Mutational analysis of an antibody Fv against a melon transposase-associated domain protein

The target was a transposase-associated domain-containing protein from Cucumis melo, and the sequence used may represent a single domain of it.

Target sequence: MDKGWMKLRNKLSLEYRHGVTQFLEFAKFHVDAYGRLRCPCKRCLNLNWSSLEGMERHLLTIGISPYYTEWVYHGESLSYRGT

The binding site combined a helical surface bearing charged and nonpolar side chains with neighbouring loops rich in basic residues.

Starting Fv: VH: EVQLVESGGGLVQPGGSLRLSCAASGFTINTDLMHWVRQAPGKGLEWVASIFPSAGKTYYADSVKGRFTISADTSKNTAYLQMNSLRAEDTAVYYCAREEVLVDDDTPNGLDYWGQGTLVTVSS VL: DIQMTQSPSSLSASVGDRVTITCRASQSIGNDLAWYQQKPGKAPKLLIYSASNLQSGVPSRFSGSRSGTDFTLTISSLQPEDFATYYCQQDGVNSPGLTFGQGTKVEIK

The predicted pose of the binder on its target:
């Protein structure tokens, strides 16, 4: 999955917003039993639990952390050498 | 200078409708998040609804979902709150407020500009 | 959903006093907290954003701090113009919207 949009400084750009949409489509299948997931925005840093709508709002207004390149909290598998 | 001016408040019977306007100047509402926050007489602040026009996203408090609709006309730089099926508990001063969304950086947290409010009274 | 518990509900103090208002979040919110001042008949005014950052044009006697889920607004030397109600606000990451504390009314004797 292309994650280059995560480094964009302009959160108002179509490329950034498109990236947020792609992230939400990926992450929506990995909410917990209460409909919650971790918010990866620059302020929450995956430490705060959110609704899908709350996370969307934060990603659009605050911006995603550009350092969250392996989406392990949102359904991406870790790569291990010598599994 | 940033200004927000609410209008459209008034007296309405339960079950009635009103449309509030928030005319903005000194910035474009298209690229910011706009909020409606209400305050019942003698009570605290309660968030009602938000719109992010450039992203086409709206958000509602559970107490108003299905009854209120927030919208924006960016050509008029104005946000709206359509209030239907009004109840006595909707009686309040309604404020619009801006949450700035910064292009380059930073994590704004707070509503930095507010209008002076418009009073909505729902009474039989 | 996140509950914001603000205390005290009211207080009276003299000019020059140090005043402390507390807001507690029901779960971790990091620094996602703002403080507002509201004078009678006026709209709220932003004082502090991101828990501790002073908004432009706000006097330096206002400060904010965080310890875990406890947030504090401090007025180091109360002035007559500080008569107002103060609200904390969280931007609702685990809900679709914003959450305000109940308010603290500060009366000057």

Binder residues carry the prefix VH or VL and are numbered sequentially along each chain; unprefixed residues belong to the target. The site included the helical stretch from E53 to T61, the helical residue R17, and loop residues from R9 to L12 and between C39 and S51. Nothing was assayed, and all structures and effects on binding were model predictions. Each variant was made from, and compared with, the best design so far, termed the reference.

1. VH T31→Y was predicted to impair binding and was discarded. Both threonine and tyrosine at this CDR-H1 position lay against L12, so the larger ring found no new partner. Elsewhere, VL S28 gained a hydrogen bond to N48 and VL P96 lost its packing with E53. These changes did not clearly explain the decline.

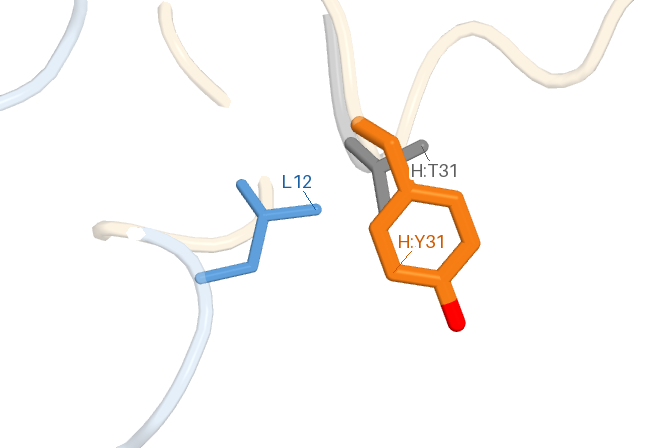
VH T31→Y beside target L12, with the old side chain in gray, the new one in orange and target residues in blue. Each close-up shows one of several predicted models, with close polar atoms joined by dashes; the text follows the consensus of the predictions, so the two can differ.

2. VH A55→Y + VL D32→Q left predicted binding about the same, and the reference was kept. In CDR-H2, alanine had only grazed R17 and L60, whereas tyrosine packed against them and L12 and hydrogen-bonded to the K11 backbone. In CDR-L1, neutral glutamine stayed against R43 but gave up the salt bridge. A gain may have offset a loss, although neither mutation was tested alone.

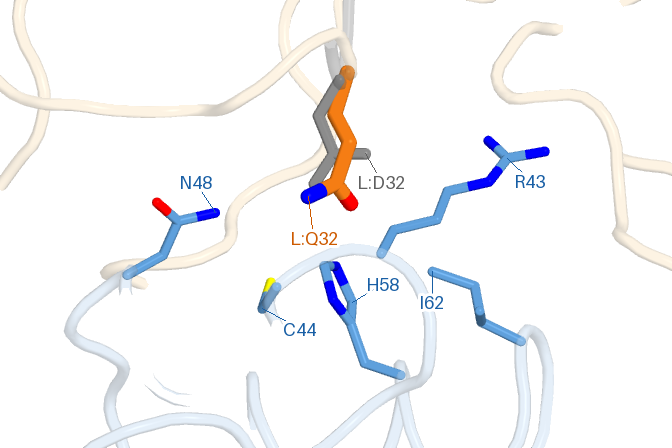
VL D32→Q with target R43, C44, N48, H58 and I62.

3. VL S28→N + VL D91→N made no appreciable difference to predicted binding and was not retained. VL N28, like the serine, remained at the fringe near N48. In CDR-L3, VL N91 kept the backbone hydrogen bond to R57 and added bonds to R57 and H58, while VH D104 formed a salt bridge with R9. The added polar contacts may have repaid little more than the cost of displacing water.

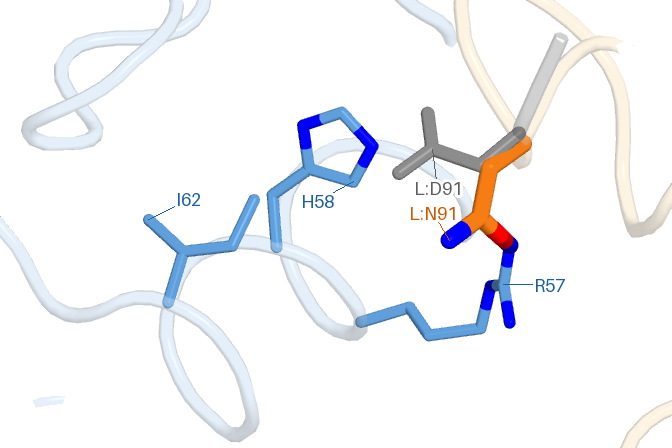
VL D91→N with target R57, H58 and I62.

4. VH L102→A was predicted to diminish binding, so leucine stayed. This CDR-H3 residue bonded to K11 through its backbone, and alanine preserved that bond while adding one to the T61 backbone. The contacts therefore did not account for the result; a longer side chain may help to shape the loop.

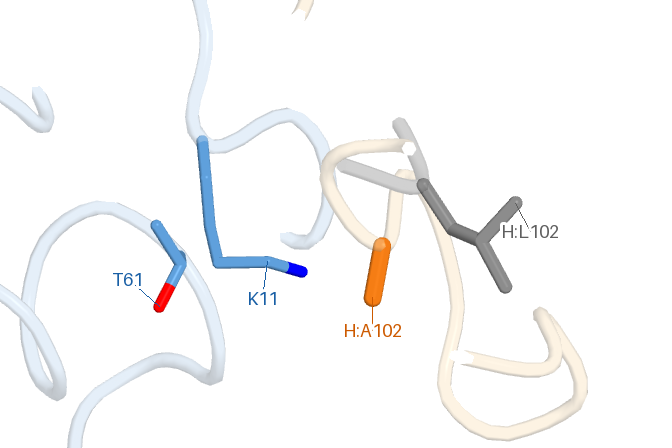
VH L102→A with target K11 and T61.

5. VH Y59→P was predicted to impair binding severely and was rejected. The CDR-H2 tyrosine had rested against E53 and R57 and hydrogen-bonded to E56 on the target helix. The variant could not be placed reliably on the target. Proline lacks both the aromatic ring and the hydroxyl, and it may also have distorted the backbone.

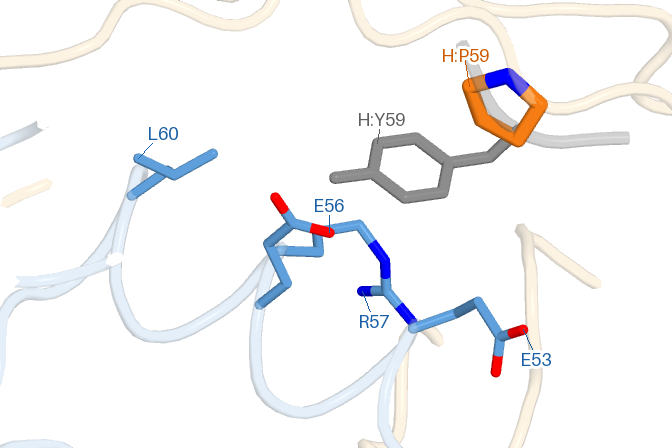
VH Y59→P with target E53, E56, R57 and L60.

6. With VH L102→K, predicted binding was essentially unchanged, and the reference stood. The backbone hydrogen bond to K11 persisted. Since lysine was tolerated and alanine was not, side-chain length plausibly mattered more here than hydrophobicity.

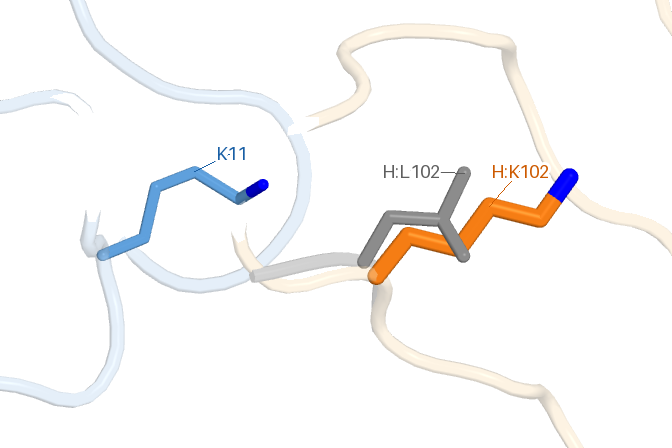
VH L102→K with target K11.

7. VH Y59→K + VH D106→L was predicted to diminish binding sharply, and neither mutation was kept. No dependable model of the complex emerged, leaving the new contacts unknown. VH D106 had made only marginal contact with I62, so removal of the tyrosine from E53, E56 and R57 was the likelier cause, though the pair did not isolate it.

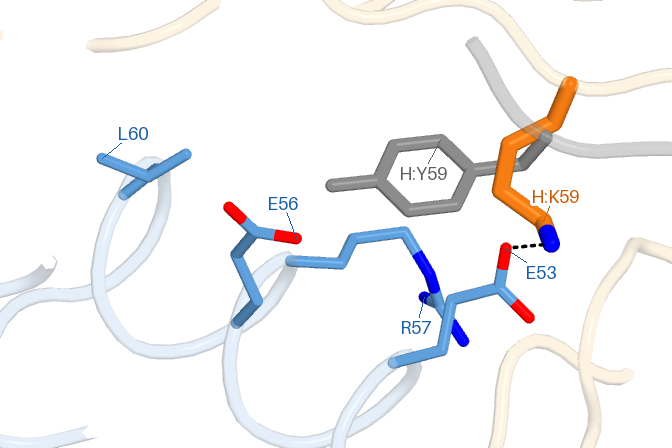
VH Y59→K with target E53, E56, R57 and L60.

8. VH S54→L was predicted to improve binding, and this variant became the reference. Serine had contributed a backbone hydrogen bond to R17, whereas leucine packed against both L12 and R17. VL S28 also gained a hydrogen bond to N48. The target leucine and the aliphatic stem of the arginine probably offered a nonpolar patch that a larger CDR-H2 side chain could cover.

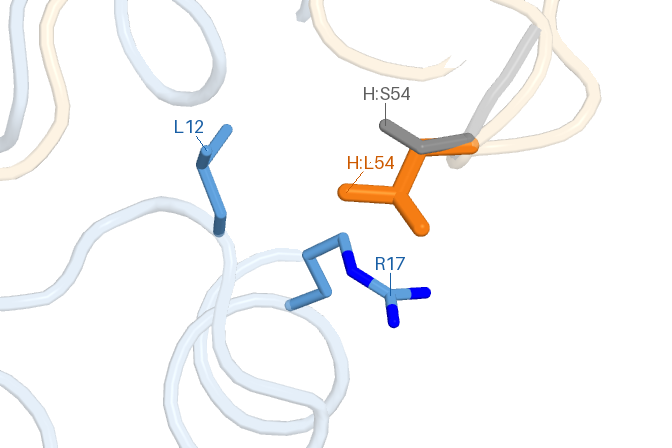
VH S54→L with target L12 and R17.

9. VL N94→H had little effect on predicted binding and was not adopted. In the reference, this CDR-L3 asparagine merely skirted W49, S50 and S51. Histidine did the same and also brushed R36, while VL V93 gained packing with G54. Such loose contact was consistent with a peripheral side chain.

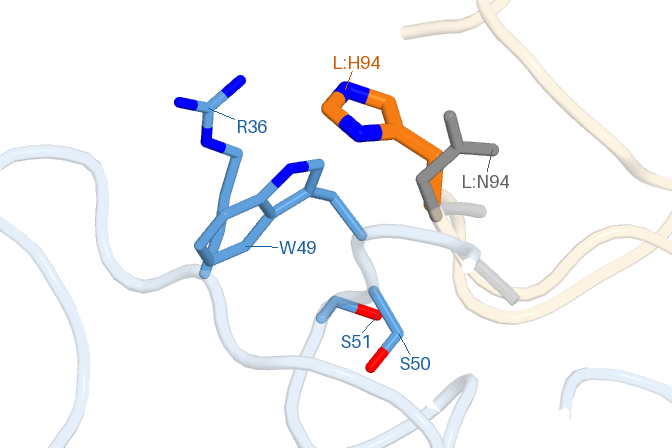
VL N94→H with target R36, W49, S50 and S51.

10. VH Y59→H + VL S95→Q was predicted to impair binding greatly and was dropped. Histidine still met E53 but lost the tyrosine's packing with R57 and hydrogen bond to E56. VL Q95, like the serine, made only glancing contact. The backbones of VL G92 and VL P96 also released R57, and VL V93 drew away from N48. A loosened hold on R57 was a plausible cause, to which either mutation could have contributed.

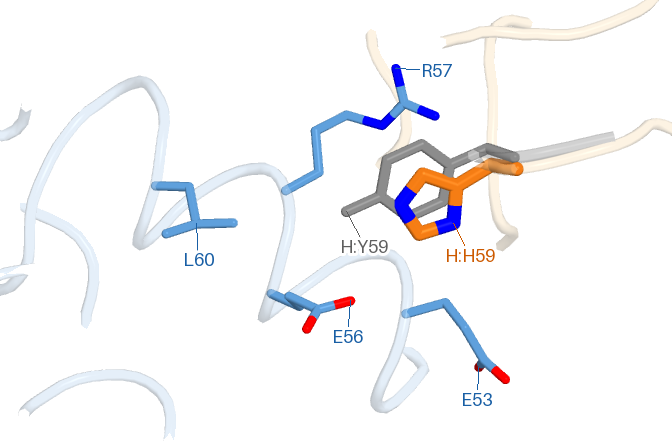
VH Y59→H with target E53, E56, R57 and L60.

11. VH Y59→R + VH V103→I was predicted to diminish binding, leaving the reference in place. Arginine lost the tyrosine's contacts with E53 and E56 and lay against R57, bringing like charges together. Isoleucine kept the valine's contact with N10 and backbone bonding to K11, but no longer reached L12. Losses elsewhere included the packing of VH L33 with R57. Repulsion may have contributed, although the effects of the mutations could not be separated.

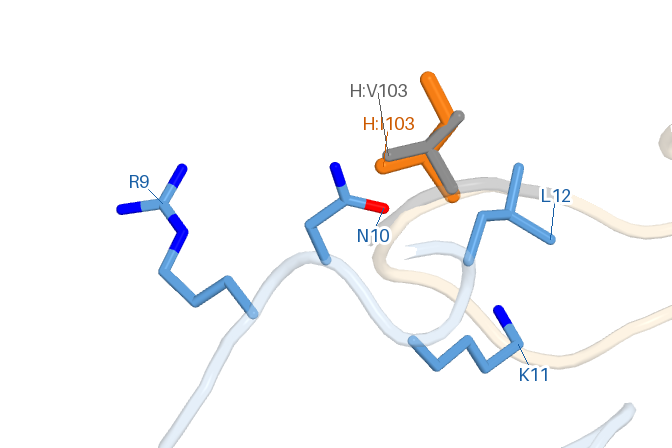
VH V103→I with target R9, N10, K11 and L12.

12. VH F52→R was predicted to impair binding drastically and was rejected. The CDR-H2 phenylalanine had covered L60 and T61, and the arginine variant gave no trustworthy binding geometry. A flexible, charged side chain was presumably ill suited to this largely nonpolar part of the helix.

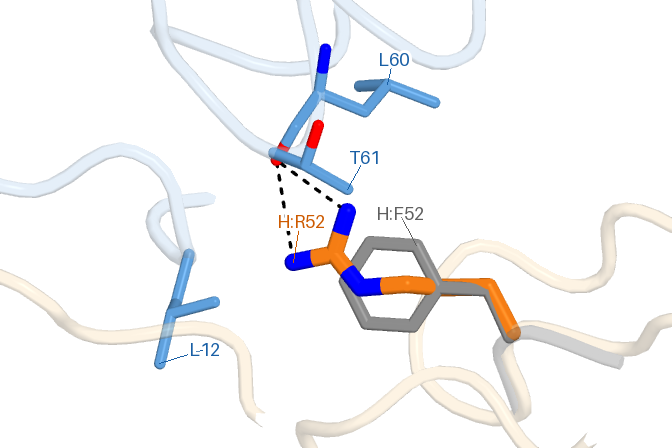
VH F52→R with target L12, L60 and T61.

13. Predicted binding held about level with VH V103→L, which was not carried forward. Leucine packed against N10 and L12 as valine had, but the backbone hydrogen bond to K11 disappeared. VH N109 gained contact with R43 and VL D91 with H58, while VL V93 lost contact with N48. Extra bulk here apparently offered no net advantage.

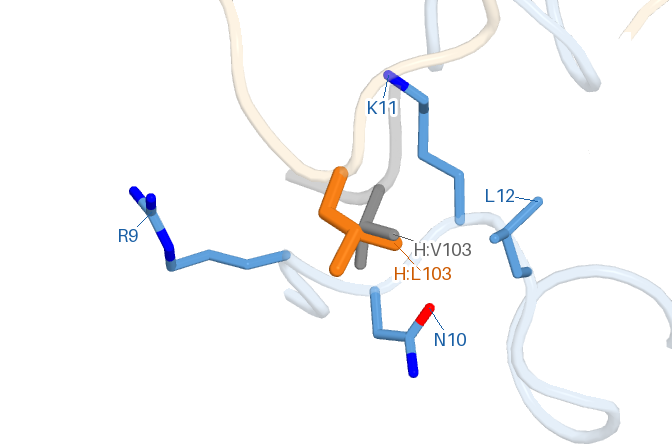
VH V103→L with target R9, N10, K11 and L12.

14. VH K57→M + VL I29→R was predicted to be roughly neutral for binding, and the reference was retained. Methionine stayed against E56 but could not form the lysine's salt bridge. The CDR-L1 arginine packed against N48, which isoleucine had scarcely reached. Among other shifts, VH E99 gained a salt bridge with R57, and VH T107 and VL S28 lost their hydrogen bonds to T61 and N48, respectively. These exchanges may have cancelled out.

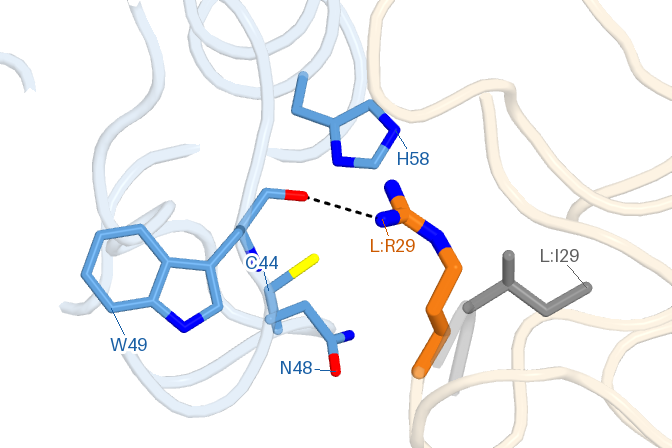
VL I29→R with target C44, N48, W49 and H58.

15. VH F52→W was predicted to diminish binding steeply, so phenylalanine remained. Tryptophan kept the packing with L60 and T61 and extended it to L12. VL D91 gained a salt bridge with R43 and contact with H58, while VL V93 lost contact with N48. The contacts did not explain so large a decline; the bigger ring may have fitted only with strain.

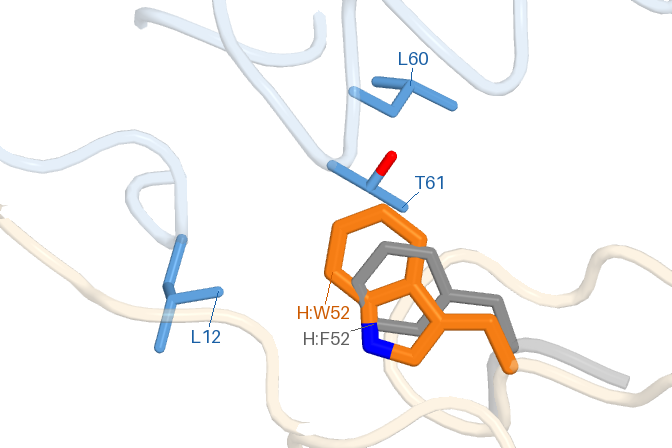
VH F52→W with target L12, L60 and T61.

16. VL V93→A was predicted to boost binding and was incorporated into the reference. Alanine kept the valine's packing with C39, S50 and H58 and its main-chain bond with S51. It gave up contact with N48 but added a backbone hydrogen bond to H58; elsewhere, VH V103 lost contact with L12. The smaller side chain may have let the CDR-L3 backbone settle more comfortably between the target's loop and helix.

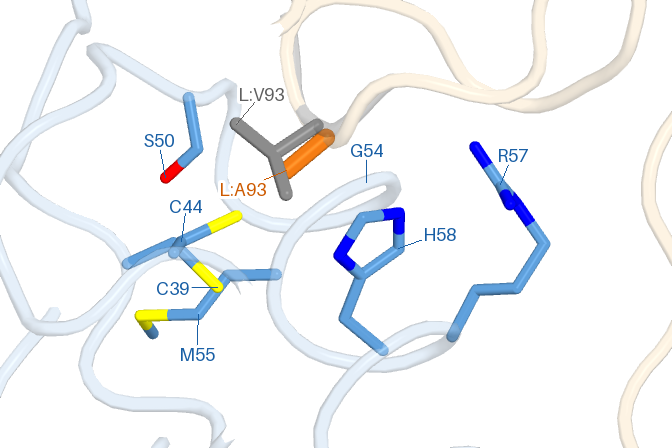
VL V93→A with target C39, C44, S50, G54, M55, R57 and H58.

17. VH V103→G + VL D32→G was predicted to improve binding, and both mutations were kept. VH G103 lost the packing with N10 but maintained and extended the backbone bonding to K11. VL D32→G removed the salt bridge with R43, leaving only slight contact. VL A93 gained packing with G54 and further hydrogen bonding to S51, whereas VH F52, VH D104 and VH T107 lost contacts with T61, R9 and R43, respectively. Glycine may have allowed the loops to seat better, but neither mutation could be credited alone.

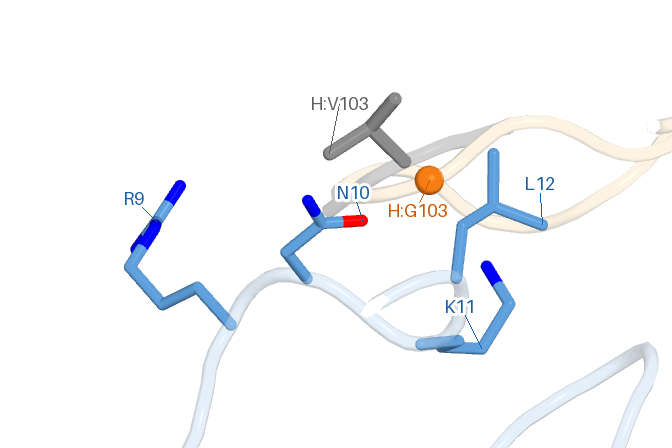
VH V103→G with target R9, N10, K11 and L12.

The best design overall was variant 17, which carried VH S54→L + VH V103→G + VL D32→G + VL V93→A. It was predicted to bind far better than the starting Fv, and its interface was modelled with confidence.

Final Fv: VH: EVQLVESGGGLVQPGGSLRLSCAASGFTINTDLMHWVRQAPGKGLEWVASIFPLAGKTYYADSVKGRFTISADTSKNTAYLQMNSLRAEDTAVYYCAREEVLGDDDTPNGLDYWGQGTLVTVSS VL: DIQMTQSPSSLSASVGDRVTITCRASQSIGNGLAWYQQKPGKAPKLLIYSASNLQSGVPSRFSGSRSGTDFTLTISSLQPEDFATYYCQQDGANSPGLTFGQGTKVEIK

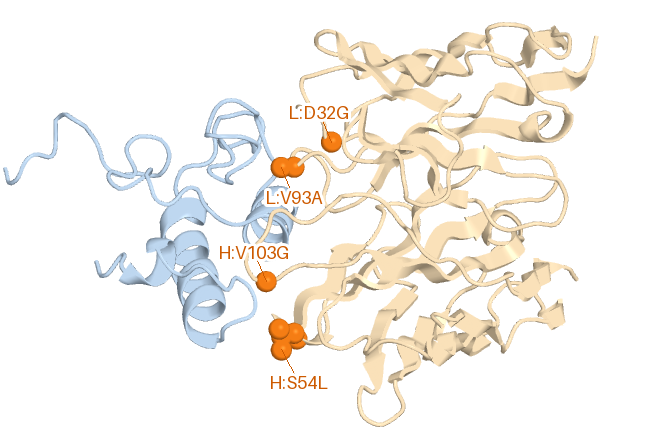
The final complex, with the target in pale blue, the binder in pale orange and the side chains that differ from the start as orange spheres.

Taken together, the predictions favored a binder that held the target helix with CDR-H2 aromatics: VH F52 against L12 and L60, and VH Y59 across E53, E56 and R57. They also favored nonpolar leucine at VH 54 over L12 and R17, and small alanine at VL 93, within a CDR-L3 whose backbone bonded to S51, R57 and H58. CDR-H3 engaged K11 through its backbone and fared better with a long side chain at VH 102, while glycines at VH 103 and VL 32 were favored as a pair. The changes to avoid, by these predictions, were arginine or tryptophan at VH 52, tyrosine at VH 31, alanine at VH 102, and replacement of VH Y59, since every variant lacking that tyrosine fared worse. Added bulk or extra salt bridges did not reliably improve predicted binding, which appeared to depend more on side chains sized to their sites and backbones placed to hydrogen-bond.